Client: The target is a DUF317 domain-containing protein from Actinomycetes: MALVRKGSRRTVVDGVAYRWRLRGRPTYFQGLAWSPCTFAVEHADTPGATLVVTTDQPHPSNWLDLEAEPVLPSRVAAAVRLALREGWTPTEPGPTFHLNQSAGFTPSS

The starting minibinder is: MSLFEILLEMYRTVYKIHRIYVYFYDKVRELIEDEGAYYLINVYYFIGRILNFLYDIIEELQEILYDIEAEELEAAQQ

Co-folded model of the target and the binder:
Amino acid sequence: MALVRKGSRRTVVDGVAYRWRLRGRPTYFQGLAWSPCTFAVEHADTPGATLVVTTDQPHPSNWLDLEAEPVLPSRVAAAVRLALREGWTPTEPGPTFHLNQSAGFTPSS
Amino acid sequence: MSLFEILLEMYRTVYKIHRIYVYFYDKVRELIEDEGAYYLINVYYFIGRILNFLYDIIEELQEILYDIEAEELEAAQQ
Repeated sequence: MALVRKGSRRTVVDGVAYRWRLRGRPTYFQGLAWSPCTFAVEHADTPGATLVVTTDQPHPSNWLDLEAEPVLPSRVAAAVRLALREGWTPTEPGPTFHLNQSAGFTPSS
Repeated sequence: MSLFEILLEMYRTVYKIHRIYVYFYDKVRELIEDEGAYYLINVYYFIGRILNFLYDIIEELQEILYDIEAEELEAAQQ
């Protein structure tokens, strides 16, 4: 049975259905440093290992100079395709598969 | 400018403001933890509330921008 649909969205990538959502929101409470922003993806019908994509994290040298980009359908699709190429198995139980796509690591030019 | 482009500029602008406040949040935390400046604790919590408010705006813009592109992609497949 599919998970709760409120707070998640269904998308189809190369003929396969997934669900994705922002993985909660950053919280700013006592003692916490800035937490990475992520979104999570799982297979829509037979979910196994979750894909977690980091979209923002602090980077000391250039973080304030780089633009943050929204999580759009094309970005979710690109992340799924990359994760599959890197060995993510969305229908098999297993540990969370992590991708780091924060803007702070992109060279200028 | 299209509606999408206007909203994307808003998203980028609010997000940059959010990052600036994160920078200050971290600096105030360092003063409290490293220099014992605990009299700043309520300033620290106040900046945290500002950060949460800014992220509410970011999330709303994110939802709208996602829906616009999703509709455009769906229409292009017809």

Consultant: Every structure and binding effect here is predicted by computation rather than measured in a laboratory.

Client: What happens with glutamate in place of the binder's Phe4 and isoleucine in place of Leu65?

Consultant: The variant ranks far worse, with no reliable binding arrangement. Phe4 and Leu65 lie against the target's Leu72 and Pro70, respectively. A charge beside that nonpolar loop may be costly, as may isoleucine's branching near the backbone.

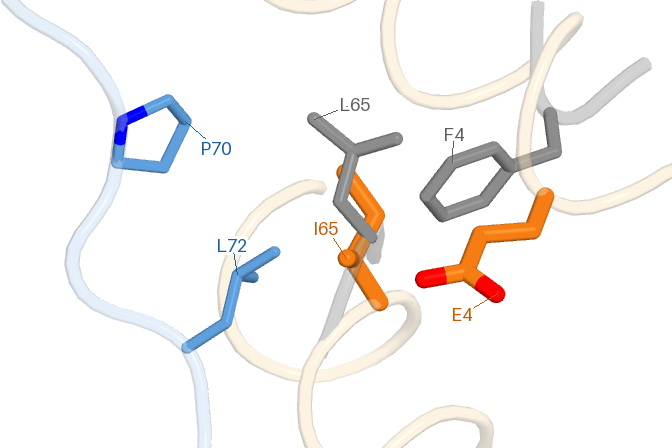
Glutamate in place of Phe4 and isoleucine in place of Leu65 near target Pro70 and Leu72, with old side chains gray, new ones orange and target residues blue. The close-ups each come from a single predicted structure, whose polar contacts are dashed; the text goes by what most predictions agree on, which may be fewer bonds.

Client: And lysine in place of Tyr55, glutamate in place of Asp56 and methionine in place of Asp67?

Consultant: Predicted affinity is much lower, and the placement becomes uncertain. The aspartates form salt bridges with the target's Arg25 and Arg9, while Tyr55 rests on Arg25. Lysine could repel that arginine, and methionine cannot pair charges.

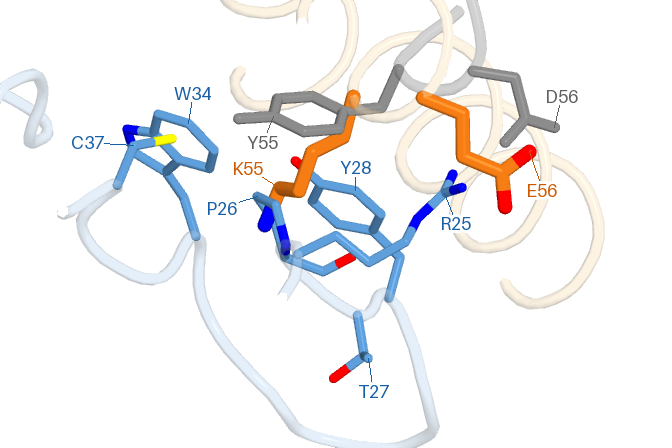
Lysine in place of Tyr55 and glutamate in place of Asp56, near target Arg25, Pro26 and Cys37.

Client: What about arginine in place of His18 and isoleucine in place of Ala70?

Consultant: This ranks far worse and yields no dependable complex. His18 sits against the target's Tyr28 and Trp34, hydrogen-bonding to the former, and Ala70 grazes target Pro73. Either larger replacement might fit poorly.

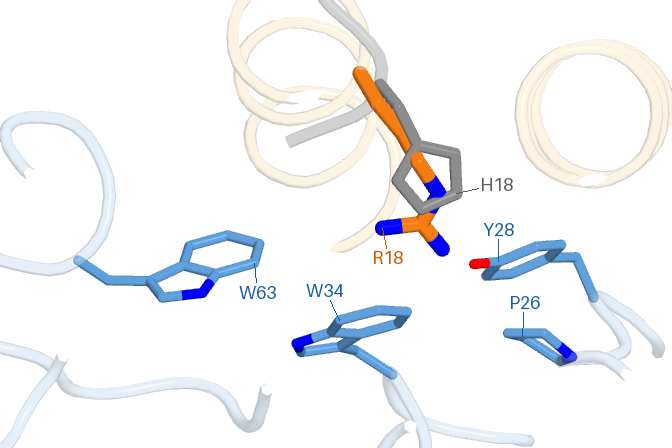
Arginine in place of His18, near target Tyr28 and Trp34.

Client: Suppose we put glutamate in place of Leu51, phenylalanine in place of Tyr55 and arginine in place of Gln62?

Consultant: Predicted affinity falls sharply, leaving the docking unresolved. Leu51 covers the target's Tyr28, and Gln62 hydrogen-bonds to the backbone of target Val71. Charges may suit neither site, though Tyr55's lost hydroxyl could also matter.

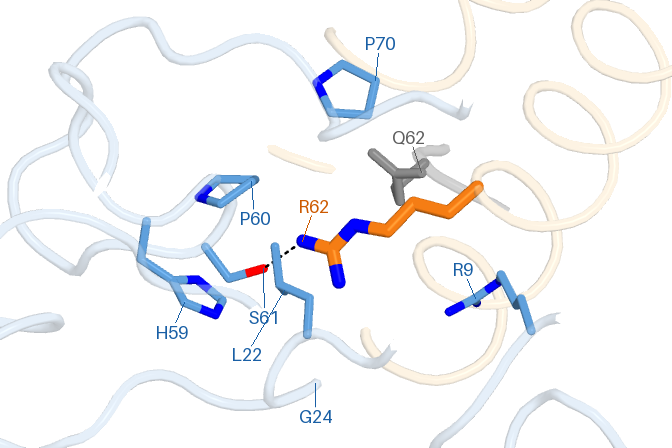
Arginine in place of Gln62, near target Leu22 and Pro70.

Client: How about valine in place of Tyr15, glutamate in place of Asn52 and asparagine in place of Gln62?

Consultant: It ranks worse. Valine keeps Tyr15's contact with the target's Ala68 but loses its hydrogen bond to target Asp56, and position 52 leaves target Tyr28. Asn62 preserves glutamine's contacts, so the other mutations seem likelier causes.

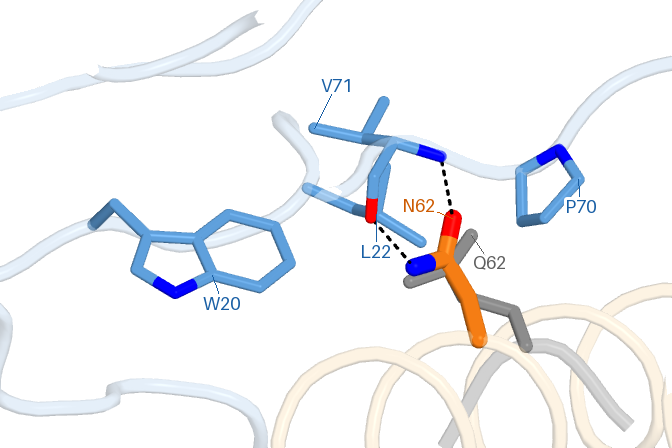
Asparagine in place of Gln62, near target Leu22, Pro70 and Val71.

Client: And asparagine in place of Tyr25, aspartate in place of Glu59 and arginine in place of Glu69?

Consultant: Predicted affinity is far lower, without a trustworthy structure. The original residues make polar contacts with the target's Tyr28, Arg25 and Ser74, respectively. Shorter side chains and a reversed charge may disrupt these.

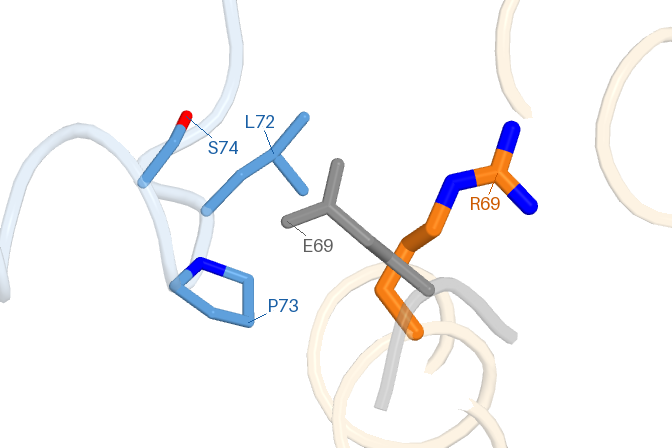
Arginine in place of Glu69, near target Leu72, Pro73 and Ser74.

Client: What of leucine in place of Ile20 and histidine in place of Tyr66?

Consultant: The pair ranks far worse, and the binder finds no clear position. Ile20 only brushes the target, whereas Tyr66 nestles among target Arg9, Trp20, Leu72 and Pro73. Histidine is probably too small and polar there.

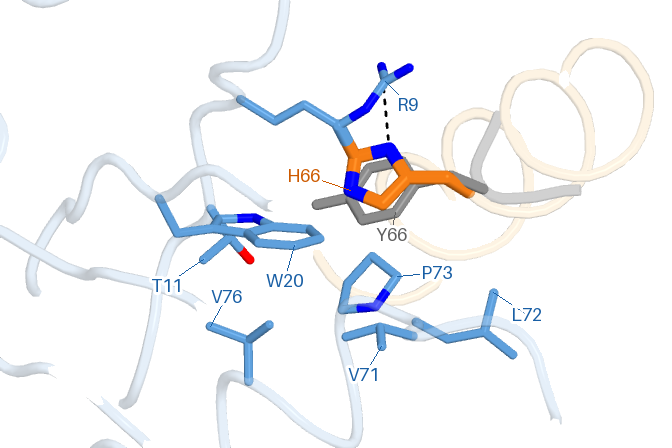
Histidine in place of Tyr66, near target Arg9, Trp20 and Pro73.

Client: And arginine in place of Tyr15 with glutamine in place of Tyr66?

Consultant: Much lower affinity is predicted, with the interface in doubt. Both helices lose an aromatic ring that lies against the target, and flexible polar side chains may replace that packing poorly.

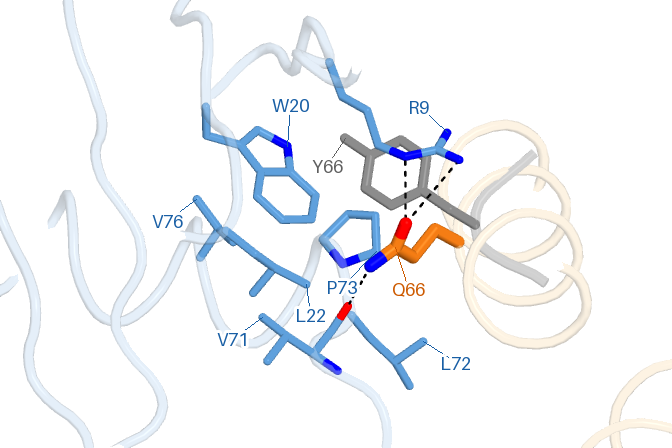
Glutamine in place of Tyr66, near target Trp20, Leu72 and Pro73.

Client: What about phenylalanine in place of Tyr15, tryptophan in place of Asn52 and phenylalanine in place of Asp67?

Consultant: That ranks worse. Trp52 adds packing against the target's Arg25 and Pro26, but Phe15 cannot hydrogen-bond to target Asp56. Binder positions 59 and 67 also lose their salt bridges to target Arg25 and Arg9, plausibly outweighing the gain.

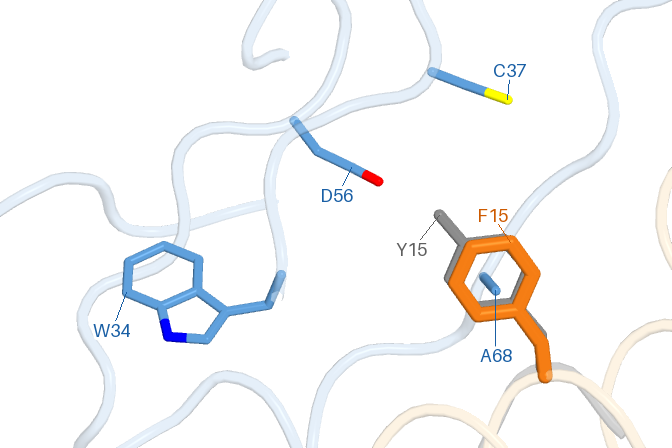
Phenylalanine in place of Tyr15, near target Asp56 and Ala68.

Client: Then valine in place of Arg12, isoleucine in place of Tyr25 and tyrosine in place of Asp56?

Consultant: Predicted affinity drops steeply, and no convincing complex emerges. The replacements cannot make Arg12's salt bridges to the target's Glu67 and Glu69, or Asp56's to target Arg25. Valine and isoleucine also favor helices less than arginine does.

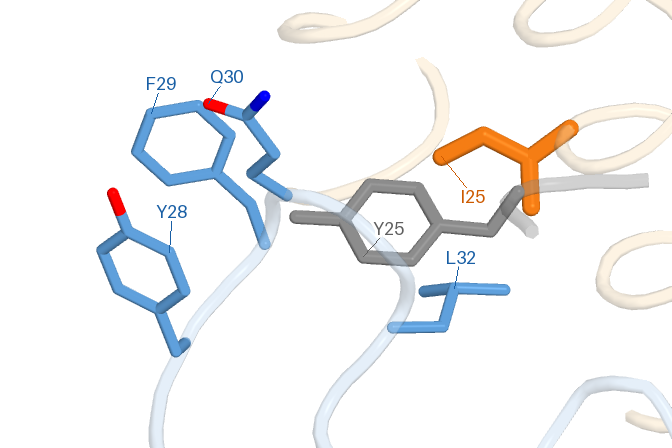
Isoleucine in place of Tyr25, near target Tyr28 and Leu32.

Client: And leucine in place of Tyr15, isoleucine in place of Glu69 and alanine in place of Leu73?

Consultant: The ranking is far worse and the orientation uncertain. These side chains cannot supply the parent sequence's hydrogen bonds to target Asp56 and Ser74, and alanine offers less surface to target Pro73.

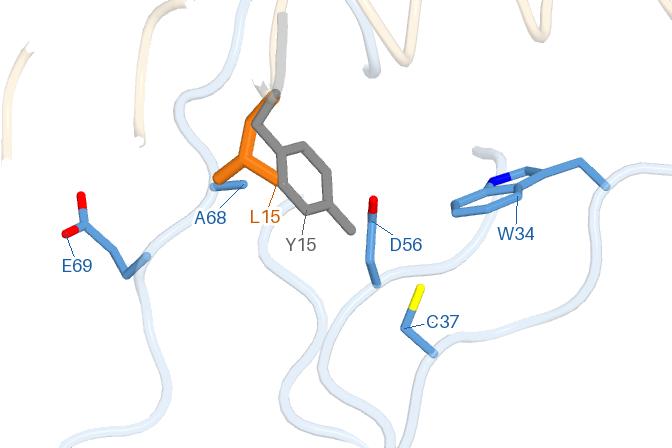
Leucine in place of Tyr15, near target Asp56 and Ala68.

Client: What about asparagine in place of Gln62 and glutamine in place of Ala70?

Consultant: Predicted affinity is higher, making this the parent sequence. Asn62 keeps the bond to the target's Val71 backbone, and Gln70 packs against Pro73, which alanine only grazed. Elsewhere, binder Leu51 gains target Trp34 and Tyr55 bonds to target Gly24, while some contacts with target Tyr28 disappear. Neither mutation can be credited alone.

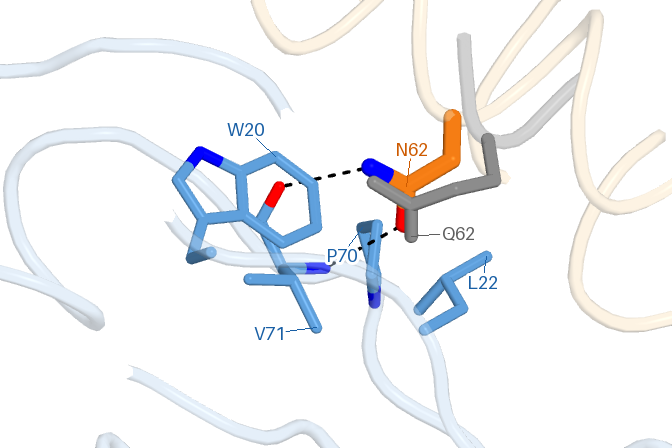
Asparagine in place of Gln62, near target Leu22, Pro70 and Val71.

Client: And glutamine in place of Asn62, with phenylalanine in place of Tyr66?

Consultant: This ranks worse than the new parent sequence. Phe66 retains the packing but loses hydrogen bonds to the target's Thr11 and Trp20. Gln62 keeps asparagine's contacts, yet the recent gains at target Trp34 and Gly24 vanish. Either mutation could be responsible.

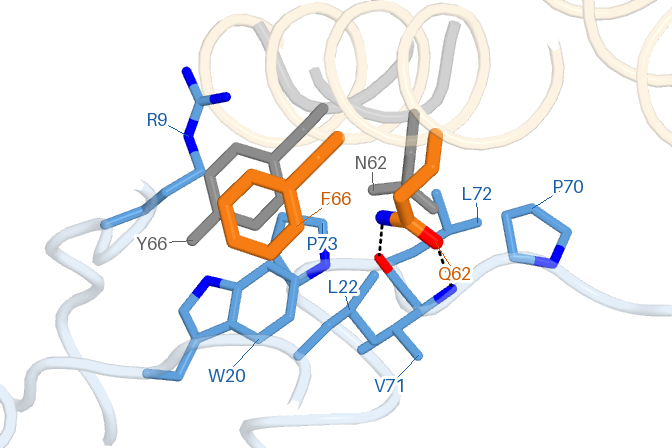
Phenylalanine in place of Tyr66 and glutamine in place of Asn62, near target Trp20, Val71 and Pro73.

Client: How about alanine in place of Asn52, asparagine in place of Glu69 and phenylalanine in place of Gln70?

Consultant: Predicted affinity is much lower, with no dependable placement. Asn52 contacts the target's Arg25 and Trp34, which alanine may not reach. Asn69 could fall short of target Ser74, and Phe70 could crowd Pro73.

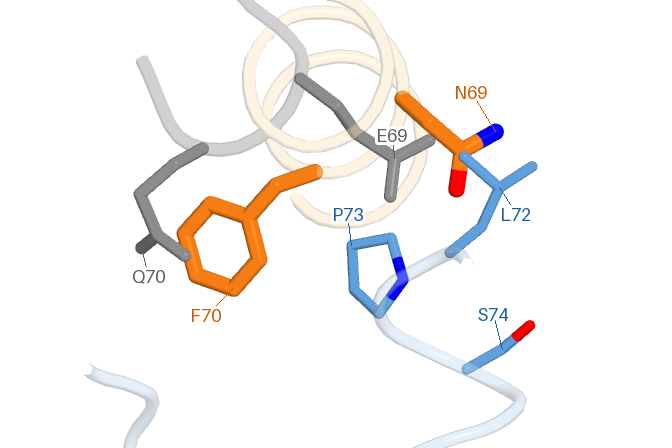
Asparagine in place of Glu69 and phenylalanine in place of Gln70, near target Pro73 and Ser74.

Client: And asparagine in place of Asp26, leucine in place of Glu63 and phenylalanine in place of Tyr66?

Consultant: The variant ranks better and becomes the parent sequence. Glu63 scarcely reached the target's Arg9, whereas leucine settles against Gly7, Arg9 and Trp20. That nonpolar packing plausibly outweighs the hydrogen bonds lost at binder positions 66 and 69, although it isn't isolated. Position 26 makes no lasting contact either way.

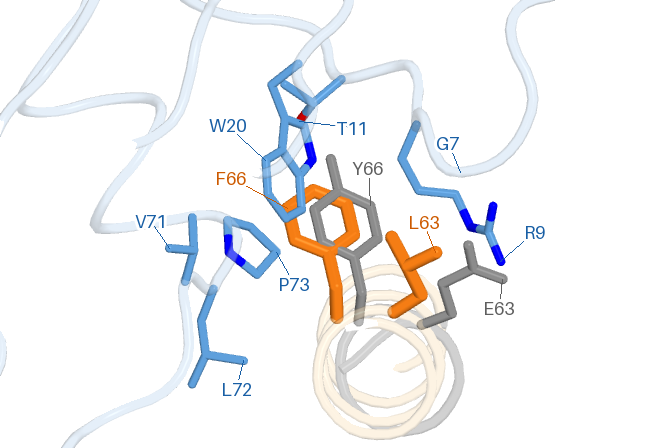
Phenylalanine in place of Tyr66 and leucine in place of Glu63, near target Gly7, Arg9 and Trp20.

Client: What of glutamine in place of Tyr11, leucine in place of Tyr55 and alanine in place of Glu59?

Consultant: Predicted affinity is far lower, and the binder shifts. Position 11 largely loses the target's Ala68 to Pro70 stretch, Leu55 keeps only target Trp34, and Ala59 forfeits the salt bridge to target Arg25. Both tyrosines' backbone hydrogen bonds with the target go too.

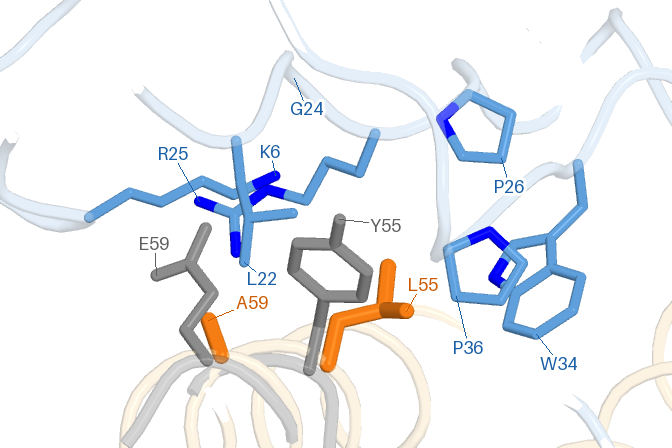
Leucine in place of Tyr55 and alanine in place of Glu59, near target Gly24, Arg25 and Trp34.

Client: And histidine in place of Phe4, tryptophan in place of Tyr44 and lysine in place of Phe66?

Consultant: It ranks far worse, with no credible docking. Phe4 and Tyr44 only skim the target, so suspicion falls on lysine, which would bring positive charge beside target Arg9 and remove the ring against Trp20.

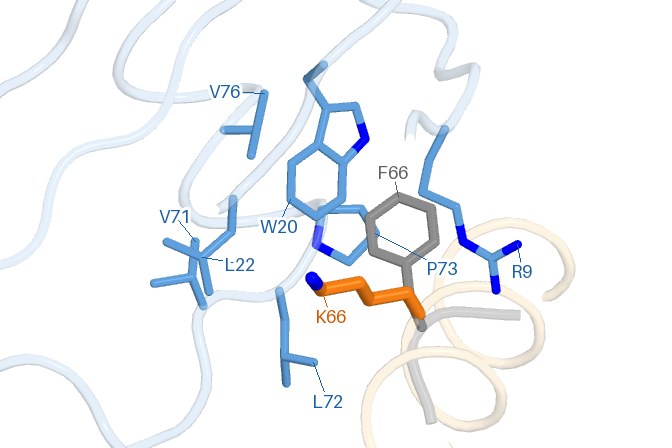
Lysine in place of Phe66, near target Arg9, Trp20 and Leu72.

Client: What about asparagine in place of Arg19 and alanine in place of Leu63?

Consultant: Predicted affinity is lower, and the binder moves. Asn19 still meets the target's Trp63 but loses the hydrogen bond to its Leu66 backbone. Ala63 gives up target Gly7 and Trp20. Both side chains appear too short.

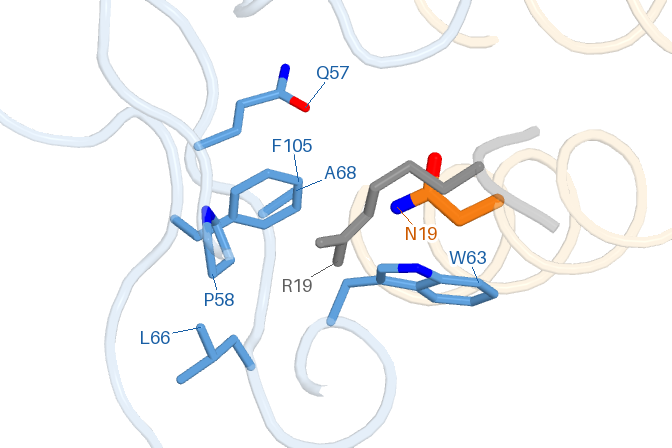
Asparagine in place of Arg19, near target Trp63 and Leu66.

Client: Which design comes out best?

Consultant: The parent sequence carrying Asn26, Asn62, Leu63, Phe66 and Gln70 ranks far better than the start, with a confidently predicted interface: MSLFEILLEMYRTVYKIHRIYVYFYNKVRELIEDEGAYYLINVYYFIGRILNFLYDIIEELNLILFDIEQEELEAAQQ

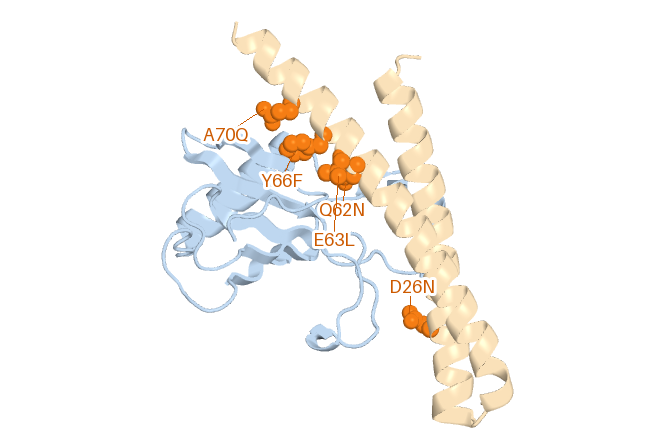
The final complex, with the target pale blue, the binder pale orange and side chains differing from the start as orange spheres.

Client: What does this target want from a binder?

Consultant: The predictions favor leucine at binder position 63 and a large aromatic ring at 66, against the target's Arg9 and Trp20. They favor tyrosines at binder 11, 15 and 55 for broad packing, and amides at 62 and 70, near target Val71 and Pro73. Binder Arg12 faces target acids, Arg19 reaches the target's backbone, and acids at 56, 59 and 67 pair with target arginines.

Since mutations came in groups, individual preferences remain inferences. The predictions argue against shrinking those aromatics, breaking the salt bridges, or putting histidine, glutamine or lysine at binder position 66.